# Substitutions in a minibinder against a DUF4160 protein

The target was a DUF4160 domain-containing protein from Acetobacteraceae, possibly a single domain of it. Its binding site comprised a helix, neighboring strands and their loops, which an 81-residue minibinder faced with two helices.

Target sequence: MPTVLRFAGFRVVIYPNDHHPAHVHVIGGDGEAVFVIGKPARLIRSTGLSARDITTAQDVIEKNAEKLIQEWSAIHGNRN

Starting binder: QLSSAERNERQAYILMFTTSLLWDNYSPDSEDEEEQEEYKEVMKLINKIRAIIKNGEDDVEELESLVREILRYVDRKRRAQ

The predicted pose of the binder on its target:
Amino acid sequence: MPTVLRFAGFRVVIYPNDHHPAHVHVIGGDGEAVFVIGKPARLIRSTGLSARDITTAQDVIEKNAEKLIQEWSAIHGNRN
Amino acid sequence: QLSSAERNERQAYILMFTTSLLWDNYSPDSEDEEEQEEYKEVMKLINKIRAIIKNGEDDVEELESLVREILRYVDRKRRAQ
């Protein structure tokens, strides 16, 4: 499982062979949220997470956006 | 008047809707100074929404007012095209 970051019991995952724009899955025991990496992190969809956890995830993704873009590029090459 | 689950779904939708509005209508790297200024104003509004949600507050009227204010910015931008 290509976990690139962990916080507060959640995993931030970048799947191989995914398509642009660069995005991450935030996965917890009760659900998942998907964000386009950026400032702000754009919430694409969410299921099973509280809105408070979603805002926490947004903060973490925004704080780590450069690292996450680098991890995206490492997994998908320089295809963007 | 909304249940806890209904408030949570509405708040998640607001977060998705407002961040999508910003991404769909503004570029953080725009060379247009007016667009950059409006981007910053919309970001301030989004951050107020996030603070309300993060603090566990659920003031439906305040959240709706903030969303409407964001929409006014987007509507003005679209009309200026």
């Amino acid at each position: 499982m290509p976990t690139v970051l962990r916080f507060a019991g959640f995993r931030v995952v970048i799947y191989p062979n995914d398509h642009h724009p660069a995005h991450v899955h935030v996965i917890g025991g009760d659900g998942e949220a998907v964000f386009v990496i950026g400032k702000p992190a754009r919430l694409i969809r969410s299921t099973g997470l509280s809105a408070r956890d979603i805002t926490t995830a947004q903060d973490v993704i925004e704080k780590n956006a450069e690292k996450l873009i680098q991890e995206w590029s490492a997994i998908h090459g320089n295809r963007n | 008047q909304l249940s806890s689950a209904e408030r949570n779904e509405r708040q998640a939708y607001i977060l998705m809707f407002t961040t999508s509005l910003l991404w769909d209508n503004y570029s953080p790297d725009s060379e247009d100074e007016e667009e950059q200024e409006e981007y910053k104003e919309v970001m301030k509004l989004i951050n107020k929404i996030r603070a309300i949600i993060k603090n566990g507050e659920d003031d439906v009227e305040e959240l709706e007012s903030l969303v409407r204010e964001i929409l006014r910015y987007v509507d003005r931008k679209r009309r200026a095209q």

Nothing was measured experimentally; all structures and effects on binding were computed. Each variant was built on and compared with the baseline, the best design up to that point.

## S20G

Binder S20, in helix 1, hydrogen-bonded to target R42. With glycine there, the predicted binding outlook was positive, and S20G entered the baseline. G20 only grazed that arginine, so removing the side chain may have relieved crowding against the strand.

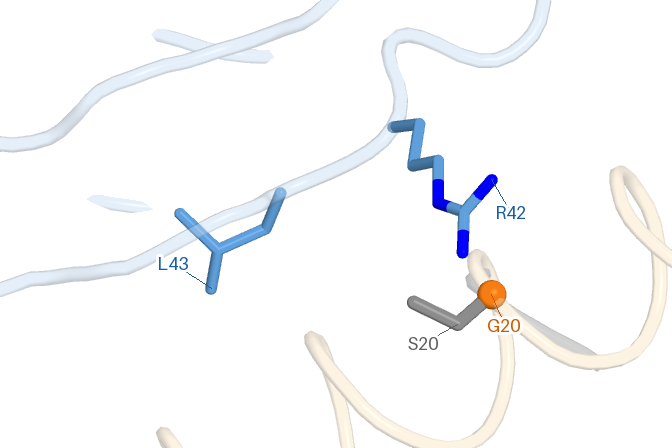
S20G beside target R42 and L43, with the old side chain gray, the new orange and target residues blue. Only one of the repeated predictions is pictured each time, with dashes for its possible hydrogen bonds; a bond that most other predictions lack is treated as absent in the text.

## T19K and D24E

In helix 1, T19 hydrogen-bonded to the backbone of target L43, and D24 formed a salt bridge with target R42. Together, T19K and D24E were predicted to hinder binding greatly. The binder could not be placed reliably. Longer side chains may have disrupted close polar contacts, but neither substitution was isolated.

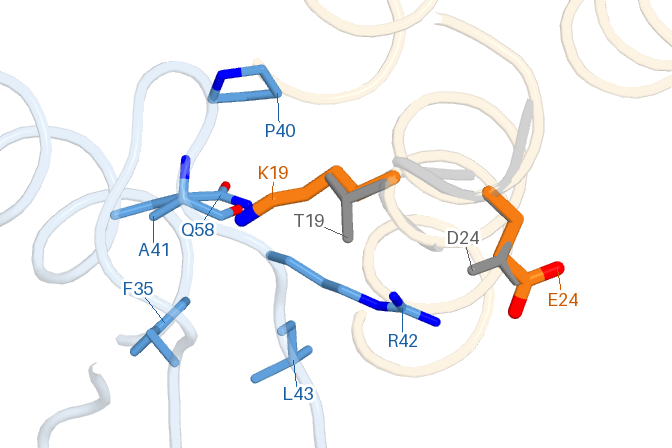
T19K and D24E overlaid on the earlier pose, near target P40, R42 and L43.

## K54L

Leucine replaced K54 in helix 2, which paired with target D59 and made a backbone hydrogen bond to target R52. The result was a far looser predicted binder than the baseline. L54 kept the backbone bond and rested against target T55, but both salt bridges to target D59 vanished, as did binder T19's hydrogen bond. Leucine probably suited these polar surroundings poorly.

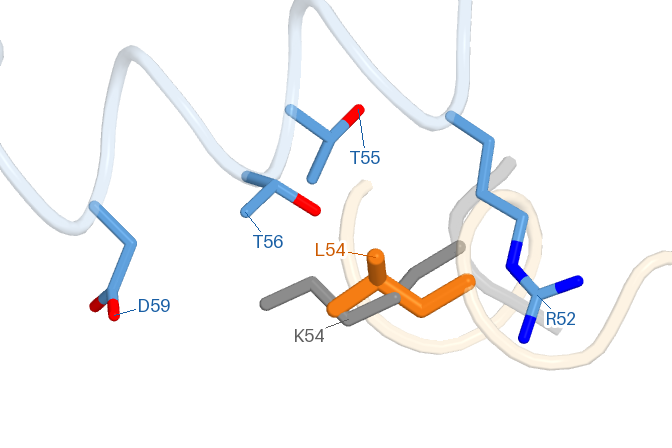
K54L beside target R52, T55 and D59.

## T19W and W23K

Binder T19 bonded to the target's L43 backbone, while W23, a turn along helix 1, lay against target V36, I37, G38 and R42 and hydrogen-bonded to the P40 backbone. The computed outlook for T19W with W23K was strongly negative. No dependable arrangement emerged. Added bulk, added charge or both could have been responsible.

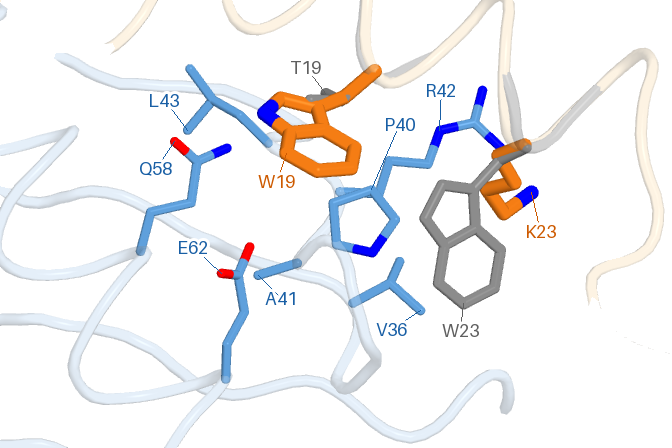
T19W and W23K overlaid on the earlier pose, near target V36, P40, R42 and L43.

## Y39V and R50N

In helix 2, Y39 hydrogen-bonded to the backbone of target K39, while R50 touched target T55 and Q58 and formed salt bridges with D59 and E62. Y39V with R50N severely hindered modelled binding. The binder's placement became uncertain. Asparagine, short and neutral, presumably could not engage the acidic pair, although its share of the loss was not isolated.

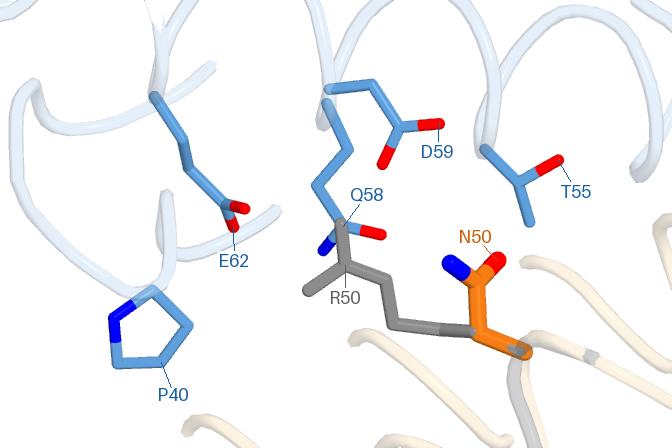
R50N overlaid on the earlier pose, near target T55, Q58, D59 and E62.

## Y39L

Leucine at binder position 39 removed the hydroxyl available to the target's K39 backbone. This variant was predicted to bind about as tightly as the baseline and was not retained. L39 made no persistent contact, and binder W23 shifted toward target P40. The tyrosine's hydrogen bond appeared dispensable.

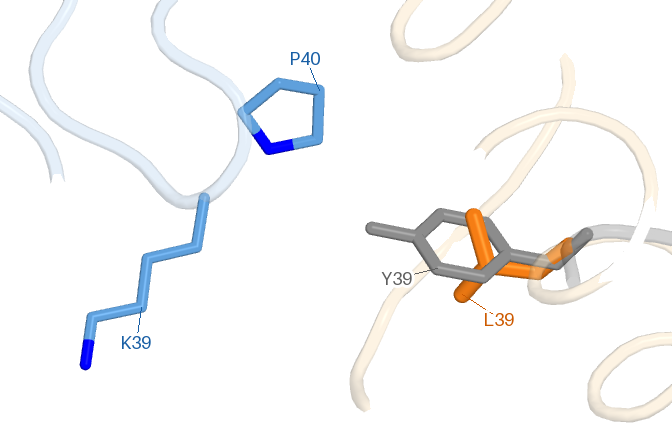
Y39L beside target K39 and P40.

## M16L

M16, in helix 1, packed against the target strand at L43 and I44. For M16L, the predicted binding outlook was negative. Leucine touched the same residues, so the contacts did not explain the loss; flexible, unbranched methionine may simply have fitted better.

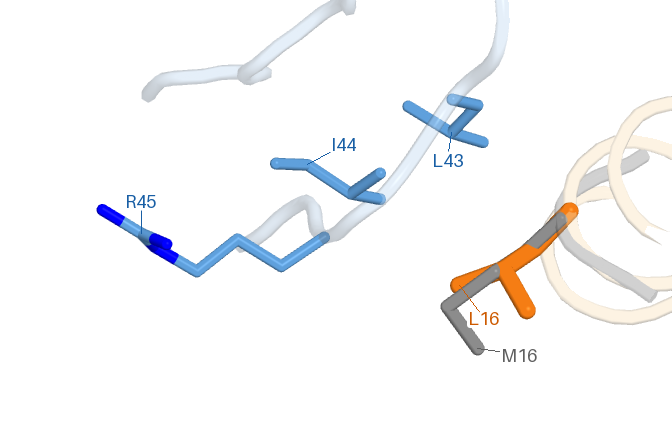
M16L beside target L43, I44 and R45.

## W23K

W23K alone removed the binder's indole ring from target V36, I37, G38, P40 and R42. It was predicted to hinder binding markedly. Lysine still reached target V36 and R42 and bonded to the I37 backbone, while binder R50 lost its bridge to target D59. Placing a positive charge near the target's arginine was plausibly costly.

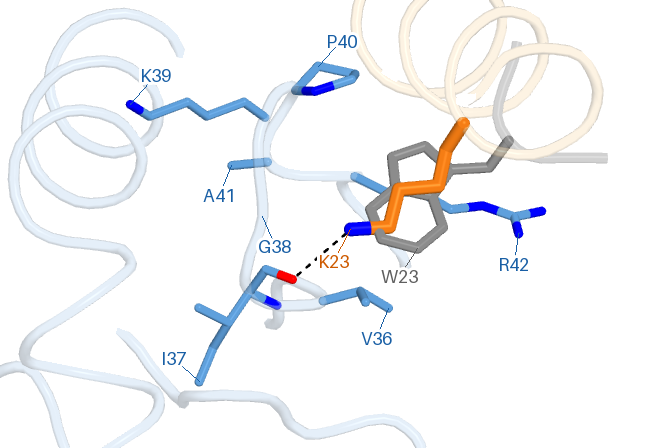
W23K beside target V36, I37, P40 and R42.

## W23Q

Uncharged glutamine replaced the same binder tryptophan, which covered the target's loop around P40. The variant was a much looser predicted binder than the baseline. It lacked a well-defined pose, suggesting that this patch disfavored long polar side chains even without a charge.

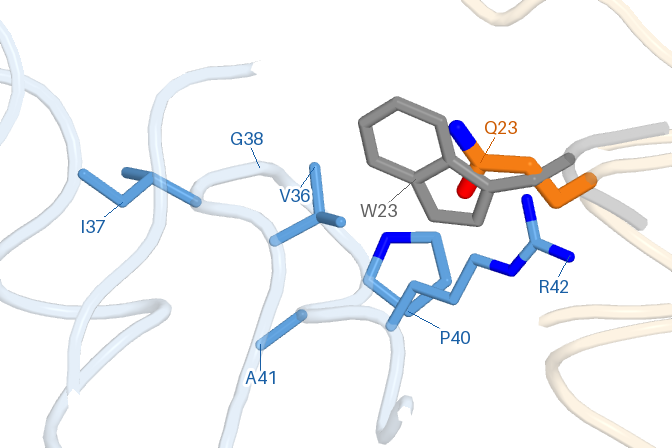
W23Q beside target V36, P40 and R42.

## L22F

L22, in helix 1, rested on target P40. The computed outlook for L22F was neutral, and leucine stayed. Phenylalanine kept that contact, consistent with either hydrophobic side chain serving. Binder M16 gained contact with target R45, while binder W23 shifted and binder Y39 lost its hydrogen bond.

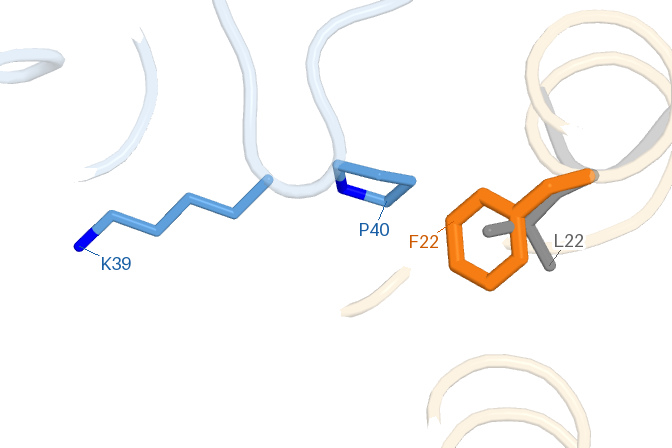
L22F beside target K39 and P40.

## I53F

I53, in helix 2, lay against target A51 and T55. For this binder, I53F left predicted binding about the same and was not adopted. The ring met the same residues, suggesting room for a larger hydrophobic group on this face of the target helix.

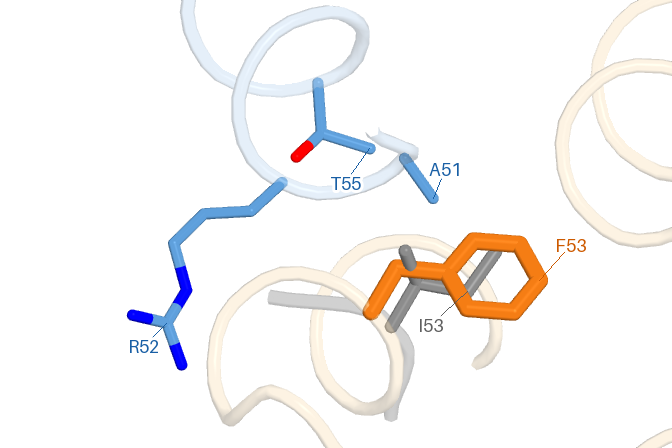
I53F beside target A51, R52 and T55.

## N8L

Leucine replaced N8, early in helix 1, which touched target S50 and hydrogen-bonded to the backbone of L49 and A51. The variant was expected to bind far more loosely than the baseline. No reliable complex was obtained. Leucine's side chain cannot form hydrogen bonds, so an anchor at the start of the target helix was probably lost.

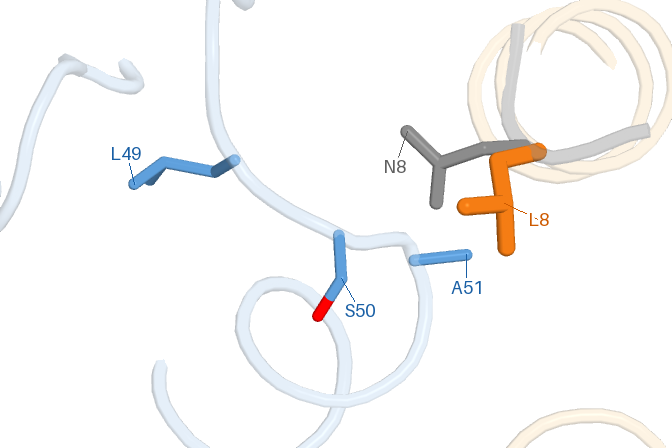
N8L beside target L49, S50 and A51.

## A12L

A12, in helix 1, only skimmed target L43, S46, A51 and I54. The predicted outlook for A12L was neutral, leaving the baseline unchanged. Leucine packed against target A51 and I54, but binder T19's hydrogen bond and both bridges to target D59 disappeared, perhaps cancelling the gain.

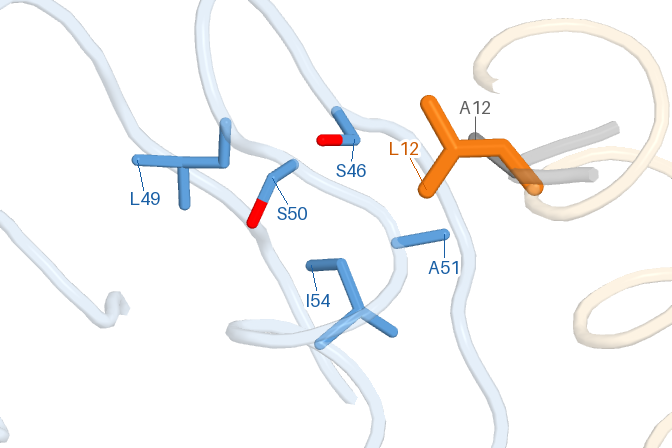
A12L beside target S46, A51 and I54.

## W23A

Alanine stripped binder W23 of the ring spanning target V36, I37, G38 and R42. The substitution was computed to be roughly binding-neutral and was not kept. A23 scarcely reached target P40 and R42, and both bridges to target D59 were lost. The lysine and glutamine penalties therefore probably reflected what was introduced more than the loss of tryptophan.

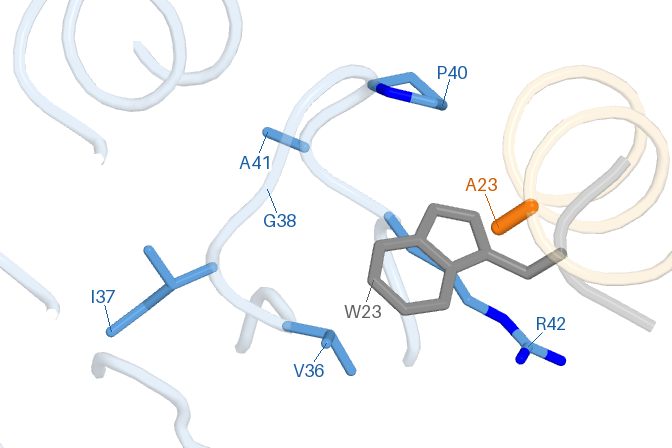
W23A beside target V36, P40 and R42.

## R50K

Lysine replaced binder R50, preserving the charge that faced target D59 and E62. The result was a far weaker predicted binder than the baseline. K50 kept both salt bridges and added a hydrogen bond to target Q58, although binder T19 lost its own. These contacts hardly explained so large a drop; arginine's reach and flat guanidinium group may have mattered.

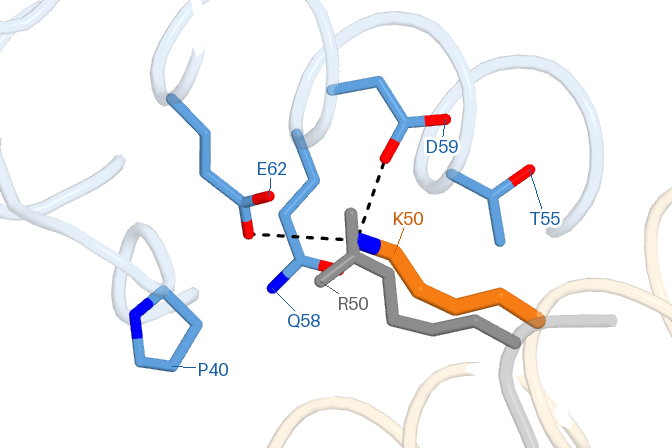
R50K beside target T55, Q58, D59 and E62.

## A12L and K54H

Binder A12 lay lightly against target A51 and I54, and binder K54 paired with target D59. For A12L with K54H, the modelled binding outlook was positive, and both were carried forward. L12 packed against target A51 and I54. H54 kept the backbone bond to target R52, also leaned against that residue, and hydrogen-bonded to target T55. Since A12L alone had been neutral, histidine apparently made the difference, by itself or with leucine, perhaps by combining packing with polarity.

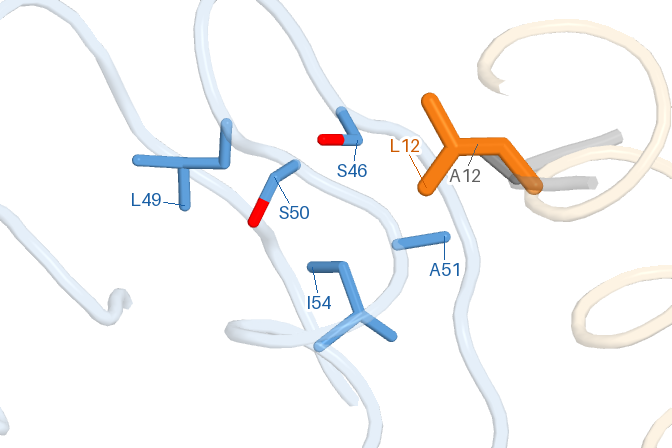
A12L beside target S46, S50, A51 and I54.

## Y13E

Y13, in the binder's first helix, had no sustained contact with the target. Y13E was predicted to help binding and joined the baseline. Glutamate made no lasting contact either, leaving the gain unexplained, although longer-range attraction to the target's basic residues was a possibility.

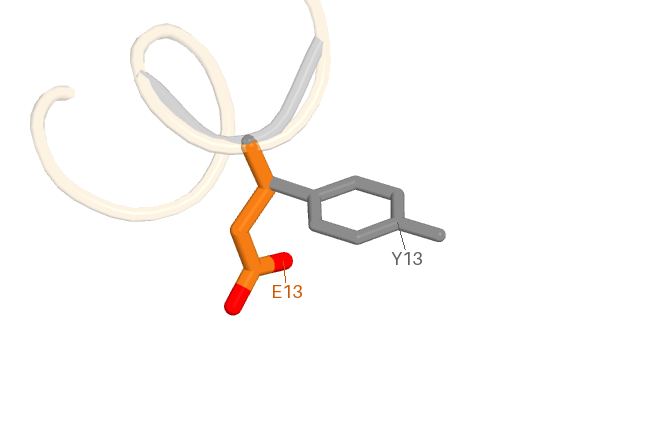
Y13E, with no target residue near enough to be drawn.

## The resulting design and the target's preferences

The best design carried A12L, Y13E, S20G and K54H. It was predicted to bind far better than the starting design, through a confidently modelled interface.

Final binder: QLSSAERNERQLEILMFTTGLLWDNYSPDSEDEEEQEEYKEVMKLINKIRAIIHNGEDDVEELESLVREILRYVDRKRRAQ

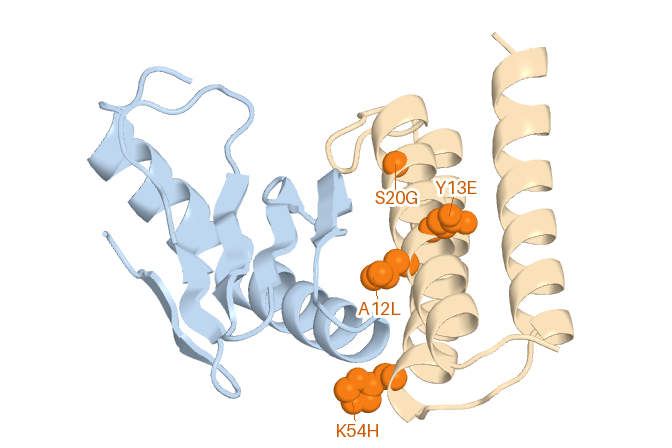
The final complex, with the target pale blue, the binder pale orange and substituted side chains as orange spheres.

Along the target helix and the loop preceding it, the predictions favored asparagine at binder position 8 for backbone hydrogen bonding, arginine at 50 near target Q58 and E62, and histidine at 54 together with leucine at 12. Binder L15 and I53 completed the hydrophobic cover of target A51 and T55, with phenylalanine tolerated in place of the isoleucine.

Along the strands and their loop, they favored methionine at binder position 16 and glycine at 20, and accepted leucine or phenylalanine at 22, tryptophan or alanine at 23, and tyrosine or leucine at 39. Binder T19 and D24 retained polar contacts with the strand, though neither was varied alone. Outside the direct contacts, glutamate was preferred at 13.

The predictions argued against leucine at binder positions 8, 16 and 54, long polar side chains at 23, and lysine at 50, where keeping the charge was not enough.